# Editing a nanobody against a universal stress protein

The target, a universal stress protein from Actinomycetes: MTVVVGYVPSSSGRAAVLAGIEQARAFDVPLVVVNTDSGRGAGATDGPALVEDTHLEVLRRTLDESGVRAEVRQEPRAEPAEALLDVAAEVRARCIVIGLRPRSMVSKLLLGSTAQQVLLHATCPVVVVKAEPETA

The starting nanobody (both chains are numbered sequentially): QVQLVESGGGLVQVGGSLRLSCVVSGSDFSKYSIGWYRQAPGKRREMVADIEYDDDIDYAGSVKGRFTISRDNAKKTSYLQMNNVKPEDTGVYYCRLDAFLPYWGQGTQVTVSS

Here is the predicted structure of the unmutated complex.
């Protein structure tokens, strides 16, 4: 069994990775971090590789320092929810961990399309975490 | 080195308009969410608006309907259009790039006078 984390290069992705590490440690199981390159829809420039090395390097260092047995899977051009669900089925996931960004103080509990699809179709527990709000 | 530079701040009359810009260098801007925060004197920094990498937008309730956030990935720039400004909009406005570890600009002052 394996903990599966949905990763985006953001504070919510970091929260999901940290929570996934905690789950993997608690259950004494491996961790798989799924990275779907979503830059397709953002109009890629001649510089996408510059930042890719930076955030993936920090991610890998975080995983290495955690002491859990971890793997980063690159799933470029895959629909994020489909990639998470496919990896979860392949590794017989103990749980799927996903992050949500903080929403404004207006009480609007809308899930993004990836979170909705994972919750609708997952056959294992789903752990949803929020990034902490930014403070001054 | 990732750098964020805000511009467009200044003095504006109540009910007036102002447009802020944040230019980002040293990153793949298109992969990241970008947001605007503000800090009034003696207050903590607060979120004003955020636009995700997939163009999903969130506004603080106090600015919704008056402010508009946008992004131009080709220019690696975010804009905050401030309309119908109020005295409580006075403060230093910062842009923030939401990477694995966030990056902040130096800030630009906005002062709303009556």
């Amino acid at each position: 069994m394996t903990v599966v984390v949905g990763y985006v290069p953001s504070s919510s992705g970091r929260a999901a990775v940290l929570a996934g590490i905690e789950q993997a440690r608690a259950f004494d199981v491996p961790l798989v971090v799924v990275n779907t390159d979503s830059g397709r829809g953002a109009g890629a420039t001649d510089g996408p590789a510059l930042v890719e090395d930076t955030h993936l390097e920090v991610l890998r260092r975080t995983l290495d320092e955690s002491g859990v047995r971890a793997e980063v899977r690159q799933e470029p051009r895959a629909e994020p929810a489909e990639a998470l669900l496919d990896v979860a089925a392949e590794v017989r996931a103990r749980c799927i961990v996903i992050g949500l960004r903080p929403r404004s103080m207006v009480s609007k509990l809308l899930l993004g399309s990836t979170a909705q699809q994972v919750l609708l179709h997952a056959t294992c527990p789903v752990v949803v975490v929020k990034a902490e709000p930014e403070t001054a | 080195q990732v750098q964020l530079v805000e511009s467009g701040g200044g003095l504006v009359q109540v009910g007036g308009s102002l447009r802020l810009s944040c230019v980002v260098s040293g990153s793949d801007f298109s992969k990241y969410s970008i947001g605007w925060y503000r800090q009034a004197p003696g207050k903590r920094r607060e979120m004003v608006a955020d636009i995700e990498y997939d163009d999903d937008i969130d506004y603080a309730g106090s600015v919704k309907g008056r402010f508009t956030i946008s992004r131009d990935n080709a220019k690696k720039t975010s804009y905050l259009q401030m309309n119908n400004v109020k005295p409580e909009d006075t403060g230093v406005y910062y842009c923030r790039l939401d990477a694995f570890l966030p990056y902040w600009g130096q800030g630009t002052q906005v002062t709303v006078s009556s």

All structures and binding changes here are computational predictions, with no measurements to confirm them.

## Asp56Thr + Ala99Ile

The first candidate, Asp56Thr + Ala99Ile, is predicted to bind more weakly than the starting design, our initial baseline. The binder's Asp56, in CDR2, forms salt bridges with the target's Arg101 and Arg103, while Ala99, in CDR3, makes a backbone hydrogen bond with target Ser11. Neutral threonine cannot form salt bridges, a plausible cost, but the candidate cannot be placed reliably and either edit could be responsible. Both are dropped.

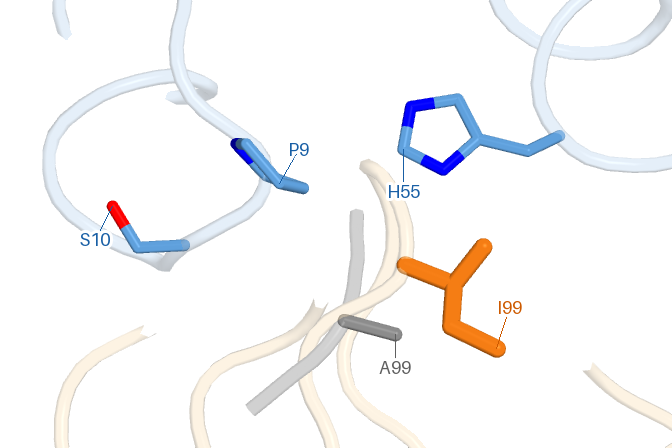
Ala99Ile near target Pro9, Ser10 and His55, with the old side chain gray, the new one orange and target residues blue. Each close-up shows one of several predicted models, with close polar atoms joined by dashes; the discussion ignores those that don't recur across predictions.

## Tyr59Gln + Asp98Phe

After Tyr59Gln + Asp98Phe, the binder is expected to show a large loss in affinity. In the baseline, the backbone of CDR2's Tyr59 hydrogen-bonds to target Ser104, and CDR3's Asp98 rests against target Ser10 and hydrogen-bonds to Ser11, including its backbone. A phenyl ring is a poor substitute at such a polar spot, though with two edits and no trustworthy pose, that explanation is tentative. The baseline stays.

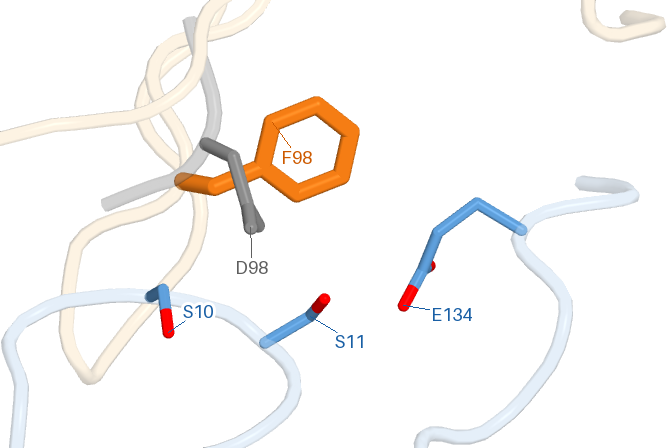
Asp98Phe beside target Ser10, Ser11 and Glu134.

## Asp56Glu + Phe100Leu

Introducing Asp56Glu + Phe100Leu lowers predicted affinity. Glutamate keeps the charge at binder position 56 but lengthens its reach. Leucine shrinks the CDR3 side chain that sits against the target's Tyr7, Arg14, Val58 and Leu59, and may fill that largely hydrophobic patch less well. No dependable pose emerges to check this, and neither edit is kept.

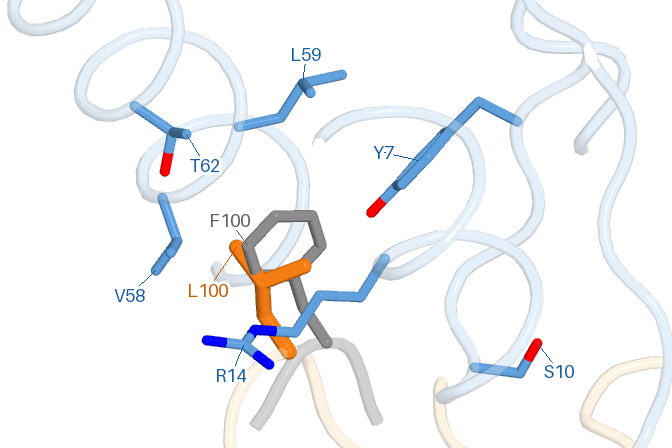
Phe100Leu among target Tyr7, Ser10, Arg14, Val58, Leu59 and Thr62.

## Leu101Tyr

With Leu101Tyr, the binder is predicted to bind more strongly than the baseline. This CDR3 leucine touches only Arg14 on the target, whereas tyrosine keeps that contact and also reaches Val58. The broad ring probably offers a better surface for the arginine to lie against. This candidate becomes the baseline.

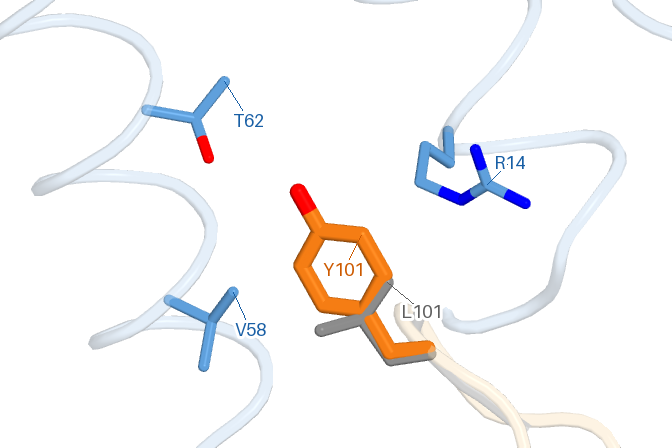
Leu101Tyr beside target Arg14, Val58 and Thr62.

## Ala99Ile + Phe100Trp

After Ala99Ile + Phe100Trp, the binder is expected to gain affinity. Tryptophan keeps phenylalanine's contacts with target Tyr7, Arg14, Val58, Leu59 and Thr62, and adds Val17. Isoleucine reaches the target's Thr54 and His55, and its backbone hydrogen bond moves from Ser11 to Ser10.

The pose shifts too. The binder's Tyr101 leaves Val58, while in CDR1, Phe29 gains a backbone hydrogen bond to target Asp46, and Asp28 bonds to target Thr54 but sits near the like-charged Asp53. Fuller hydrophobic packing may explain the gain, though neither edit can claim it alone. Both enter the baseline.

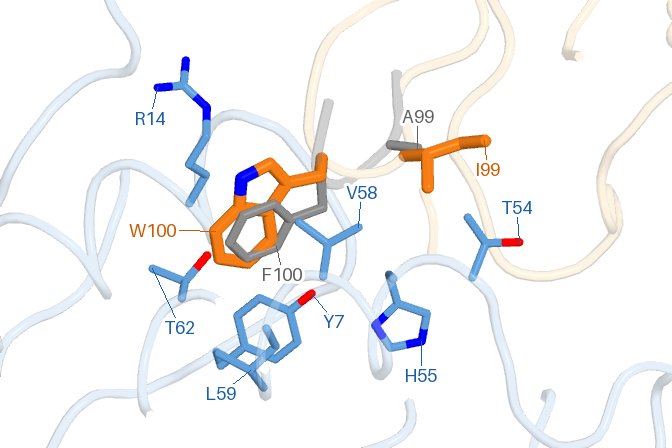
Ala99Ile + Phe100Trp with target Tyr7, Arg14, Thr54, His55, Val58, Leu59 and Thr62.

## Ser27Asn + Lys31Arg + Asp98Asn + Ile99Leu

Introducing Ser27Asn + Lys31Arg + Asp98Asn + Ile99Leu sharply reduces predicted affinity. In CDR1, position 27 still only grazes target Thr54, and position 31 trades a salt bridge with target Asp53 for one with Asp37. Asn98 keeps the hydrogen bonds to target Ser11 but lacks the charge, and Leu99 loses its hold on target Thr54 and His55.

As the pose moves, binder Asp28 loses its bond to Thr54, and the backbones of Phe29 and Ser30 release target Asp46. The damage could have several sources, and all four edits are discarded.

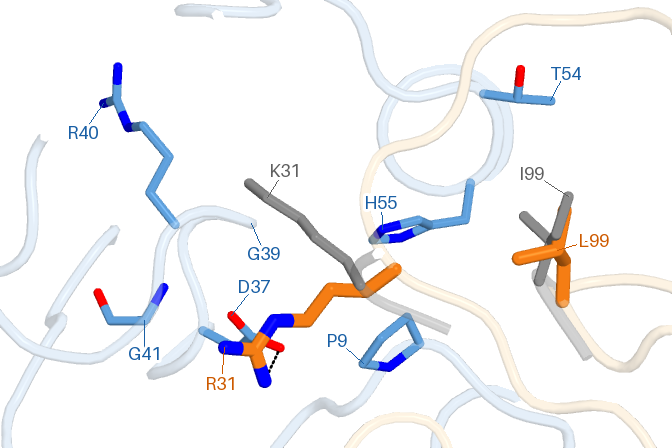
Lys31Arg and Ile99Leu with target Pro9, Asp37, Gly39, Arg40, Gly41, Thr54 and His55.

## Pro102Thr

The Pro102Thr candidate is predicted to bind more weakly than the baseline. Threonine keeps this CDR3 position against target Glu134 and even adds a hydrogen bond to it. However, CDR1's bonds to target Thr54 and Asp46 disappear. Removing a rigid proline may alter how the loops sit in this design, outweighing the local gain. The baseline is unchanged.

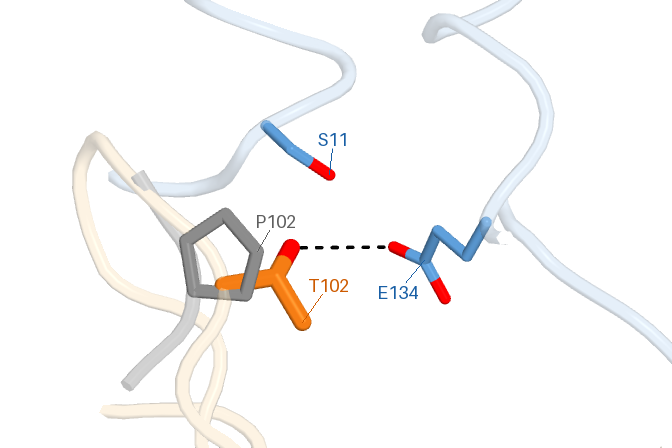
Pro102Thr near target Ser11 and Glu134.

## Lys31Arg + Pro102Thr

After Lys31Arg + Pro102Thr, the binder is expected to lose affinity. Where lysine pairs only with target Asp53, arginine bridges both Asp37 and Asp53 and lies along Gly39 and Arg40. Thr102 merely brushes target Ser11 and Glu134, and CDR1 again loses its bonds to Thr54 and Asp46. The extra salt bridge apparently cannot compensate, and the pair is set aside.

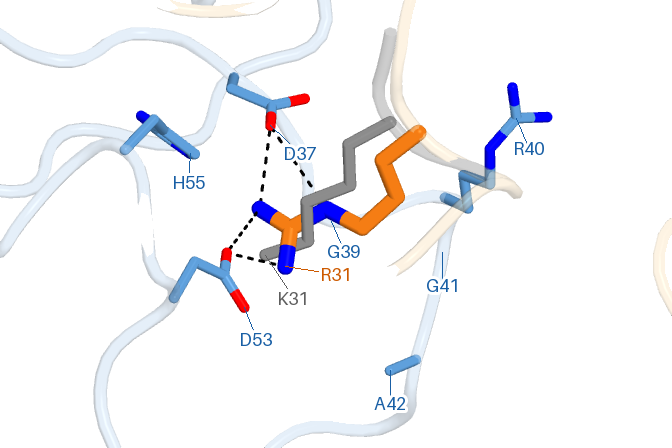
Lys31Arg with target Asp37, Gly39, Arg40, Gly41, Ala42, Asp53 and His55.

## Tyr32Trp

Introducing Tyr32Trp decreases predicted affinity. The baseline's Tyr32, in CDR1, nestles against target Pro9 and His55 and hydrogen-bonds to the His55 backbone. Tryptophan makes no lasting contact, and nearby Asp28 and Phe29 lose their hydrogen bonds to the target. The larger ring, which lacks the hydroxyl, seems a poor fit. Tyrosine stays.

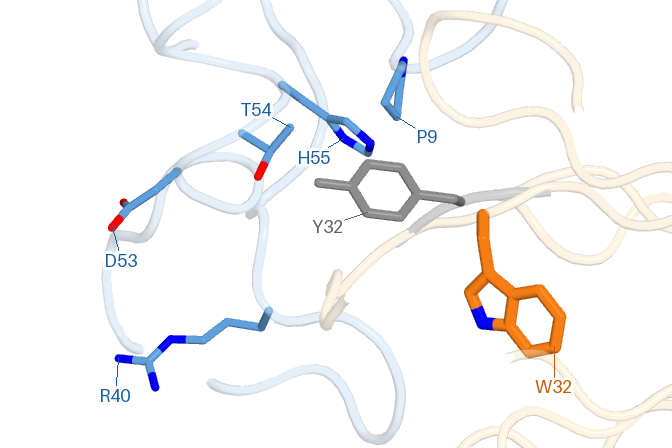
Tyr32Trp near target Pro9, Arg40, Asp53, Thr54 and His55.

## Ser30Val + Glu52Arg + Asp58Thr + Ile99Asp

With Ser30Val + Glu52Arg + Asp58Thr + Ile99Asp, the binder is predicted to bind far more weakly. In the baseline, Ser30 bonds to target Asp46 through its backbone, and Asp58 only skims target Arg103 and Ser104. The other edits look riskier: Arg52 puts a positive charge where glutamate meets target Arg101, and Asp99 puts a negative one where isoleucine meets target Thr54 and His55. The pose is too uncertain to assign blame, and nothing carries forward.

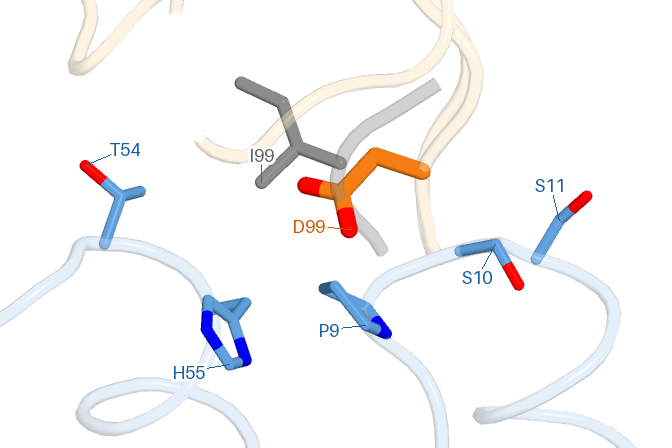
Ile99Asp, laid onto the baseline's pose, with target Pro9, Ser10, Ser11, Thr54 and His55.

## Tyr32Asn

After Tyr32Asn, the binder is expected to show a large drop in affinity. Asparagine loses tyrosine's contacts with target His55 and hardly reaches Pro9, while CDR1's bonds to Thr54 and Asp46 vanish. Since both a larger and a smaller residue fare worse, this position seems to need tyrosine's particular size and hydroxyl. The baseline keeps it.

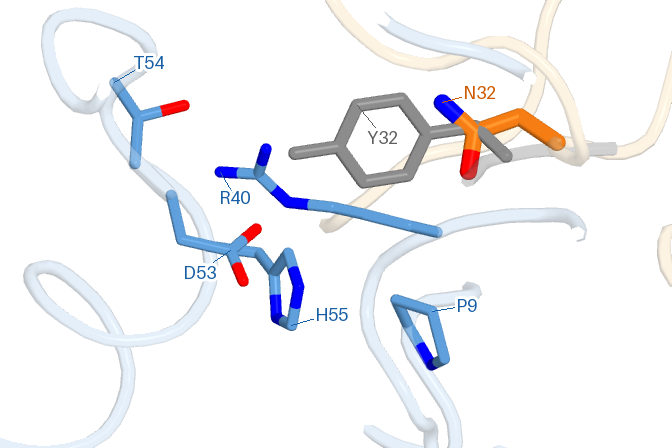
Tyr32Asn near target Pro9, Arg40, Asp53, Thr54 and His55.

## Asp28Met + Lys31Arg + Glu52Tyr + Pro102Thr

Introducing Asp28Met + Lys31Arg + Glu52Tyr + Pro102Thr increases predicted affinity. Met28 makes no lasting contact, but removes a negative charge from beside target Asp53. In a shifted pose, Arg31 forms a salt bridge with target Asp37, hydrogen-bonds to the backbones of Gly39, Arg40 and Ala42, and touches Pro9 and His55. Arginine's flat guanidinium group can donate in several directions, which suits this glycine-rich loop.

Tyr52 lies against target Arg101, and Thr102 now bonds to target Ser11. Phe29 gives up target Asp46 and settles against Thr54, His55 and Val58, while Tyr32 leaves target Pro9.

Lys31Arg + Pro102Thr fared worse on this same baseline, so adding Asp28Met, Glu52Tyr or both makes the difference, perhaps by letting CDR1 reseat. All four edits join the baseline.

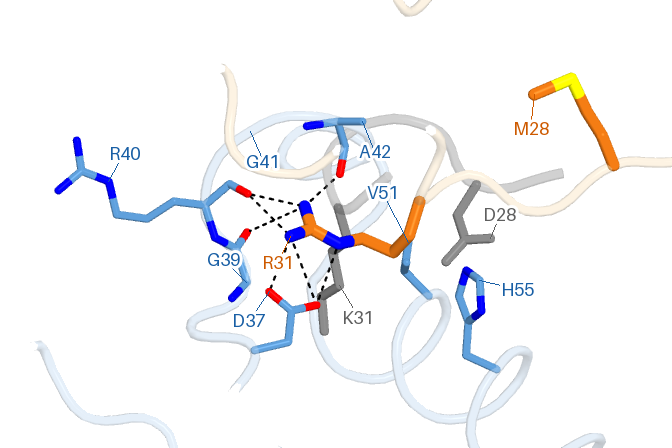
Asp28Met and Lys31Arg with target Asp37, Gly39, Arg40, Gly41, Ala42, Val51 and His55.

## Tyr32Trp + Asp50Glu + Tyr53Thr + Asp98Tyr

The Tyr32Trp + Asp50Glu + Tyr53Thr + Asp98Tyr candidate is predicted to bind much more weakly. The baseline's Asp50 has no stable target contact, but Tyr32 now touches target Ala42, CDR2's Tyr53 covers target Val8, Pro9 and Asp37, and Asp98 holds Ser11. Shrinking Tyr53 and replacing Asp98 with a ring could each hurt, although no reliable pose is available to show it. The baseline stands.

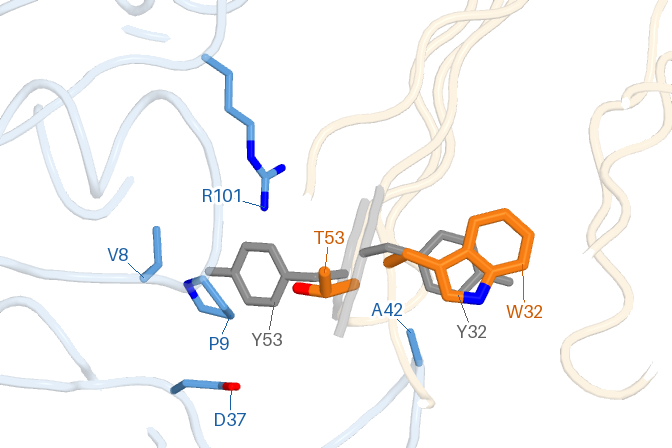
Tyr32Trp and Tyr53Thr, laid onto the baseline's pose, with target Val8, Pro9, Asp37, Ala42 and Arg101.

## Arg31Met

After Arg31Met, the binder is expected to suffer a large loss in affinity. Methionine is long but has neither a charge nor side-chain hydrogen-bond donors, and arginine's network dwindles to a faint contact with target Ala42. The pose shifts, pulling Phe29 off target His55 and Val58. This single edit suggests that Arg31's polar tip anchors CDR1 in this baseline, and arginine stays.

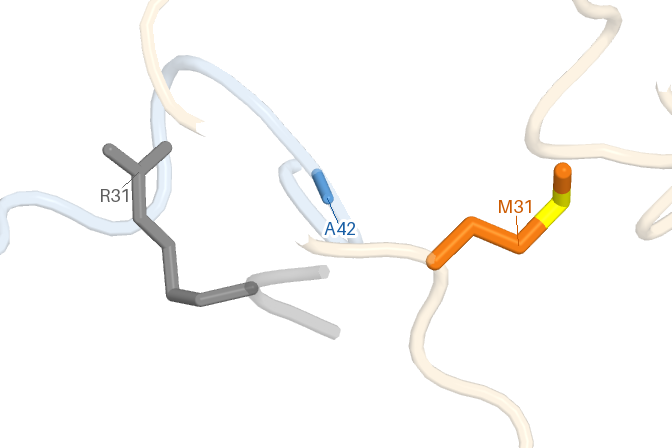
Arg31Met near target Ala42, with the old binder laid onto the new pose.

## Asp54Phe + Asp56Thr + Asp98Tyr + Tyr101Gly

Introducing Asp54Phe + Asp56Thr + Asp98Tyr + Tyr101Gly greatly decreases predicted affinity. The edits remove both CDR2 aspartates that pair with target Arg101, the aspartate that holds target Ser11, and the ring against target Arg14. Any of these losses could matter, and the candidate has no credible pose. It is dropped.

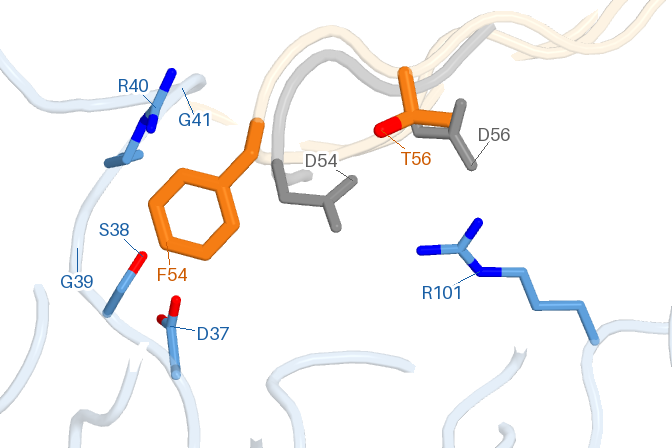
Asp54Phe and Asp56Thr, laid onto the baseline's pose, with target Asp37, Ser38, Gly39, Arg40, Gly41 and Arg101.

## Tyr52Glu + Trp100Phe

With Tyr52Glu + Trp100Phe, which restores two starting residues, the binder is predicted to bind more weakly. Glu52 gains a salt bridge with target Arg101, but Phe100 no longer reaches target Thr62. Binder Ser30 also loses its bond to target Gly43, and Arg31 releases Ala42. Reduced packing may outweigh the new ion pair, though the edits cannot be separated. Tyr52 and Trp100 remain.

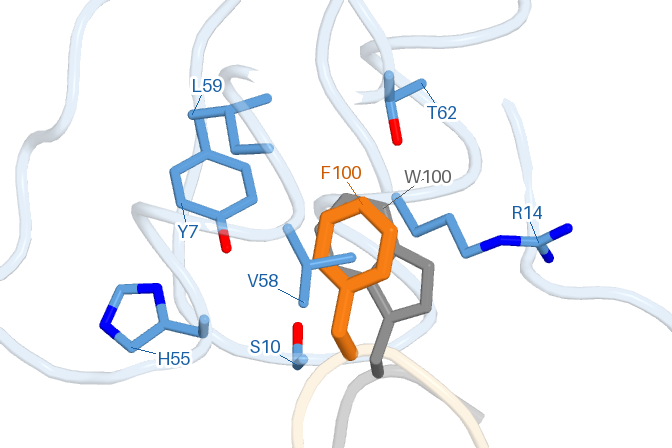
Trp100Phe among target Tyr7, Ser10, Arg14, His55, Val58, Leu59 and Thr62.

## Ile99Glu

After Ile99Glu, the binder is expected to show a steep loss in affinity. Both residues make the same backbone hydrogen bond with target Ser11, so the local contacts do not explain it. Elsewhere, Ser30 and Arg31 lose bonds to target Gly43, Gly39 and Ala42. A charge at position 99 may unsettle the neighboring CDR1 loop. Isoleucine is retained.

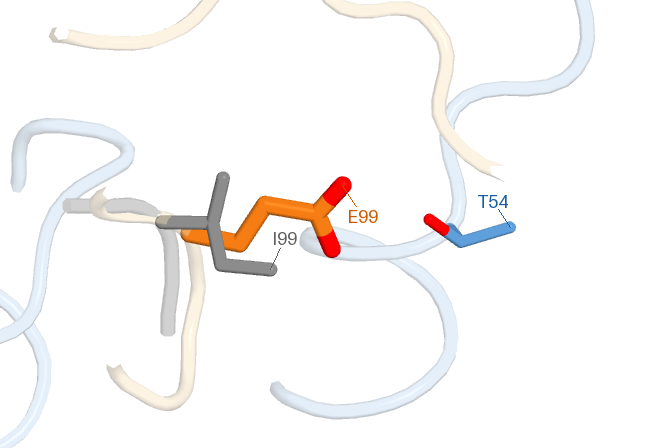
Ile99Glu near target Thr54.

## Phe29Pro + Asp50Glu + Asp54Val + Arg96Tyr

Introducing Phe29Pro + Asp50Glu + Asp54Val + Arg96Tyr lowers predicted affinity. Val54 forfeits a salt bridge with target Arg101, while Glu50 gains one and CDR3's Tyr96, replacing a largely idle arginine, leans against the same residue. Pro29 keeps target His55 but loses Thr54 and Val58, and CDR1's grip on target Ala42 and Gly43 loosens. Those CDR1 losses may dominate, and the baseline is kept.

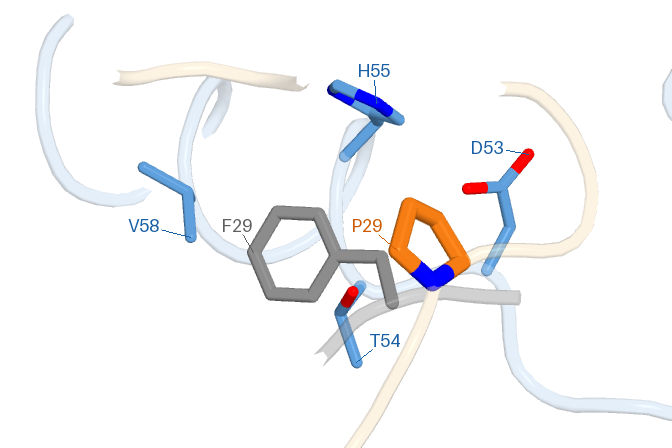
Phe29Pro near target Asp53, Thr54, His55 and Val58.

## The final design

The best design overall carries Asp28Met + Lys31Arg + Glu52Tyr + Ala99Ile + Phe100Trp + Leu101Tyr + Pro102Thr. It is predicted to bind far more strongly than the starting nanobody, with moderate confidence in the modelled interface.

Its sequence: QVQLVESGGGLVQVGGSLRLSCVVSGSMFSRYSIGWYRQAPGKRREMVADIYYDDDIDYAGSVKGRFTISRDNAKKTSYLQMNNVKPEDTGVYYCRLDIWYTYWGQGTQVTVSS

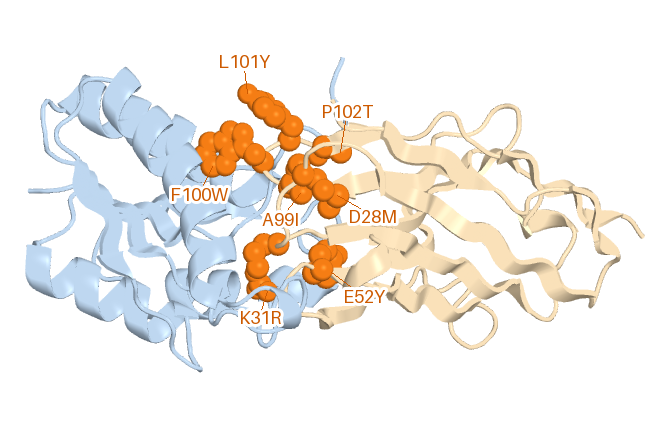
The final complex, with the target pale blue, the binder pale orange and side chains that differ from the start as orange spheres.

## What this target wants

The predictions favor large aromatics on the target's helices: binder Trp100 against Tyr7, Arg14, Val58, Leu59 and Thr62, Tyr101 against Arg14, and Phe29 against Thr54, His55 and Val58. In the final pose, they also favor arginine at binder position 31 to grip target Asp37 and the loop after it, with Tyr32 and Tyr53 alongside.

Around target Arg101, the favored arrangement is binder Asp54 and Asp56 with Tyr52. At target Ser11 it is Asp98: every candidate replacing it fares far worse, though always with other edits present. Met28 and Thr102 are supported only in combination.

The predictions argue against an acidic residue at binder position 99, a smaller side chain at 100, methionine at 31, and tryptophan or asparagine at 32. They also warn against chasing an extra salt bridge or hydrogen bond at the expense of CDR1's hold on the target.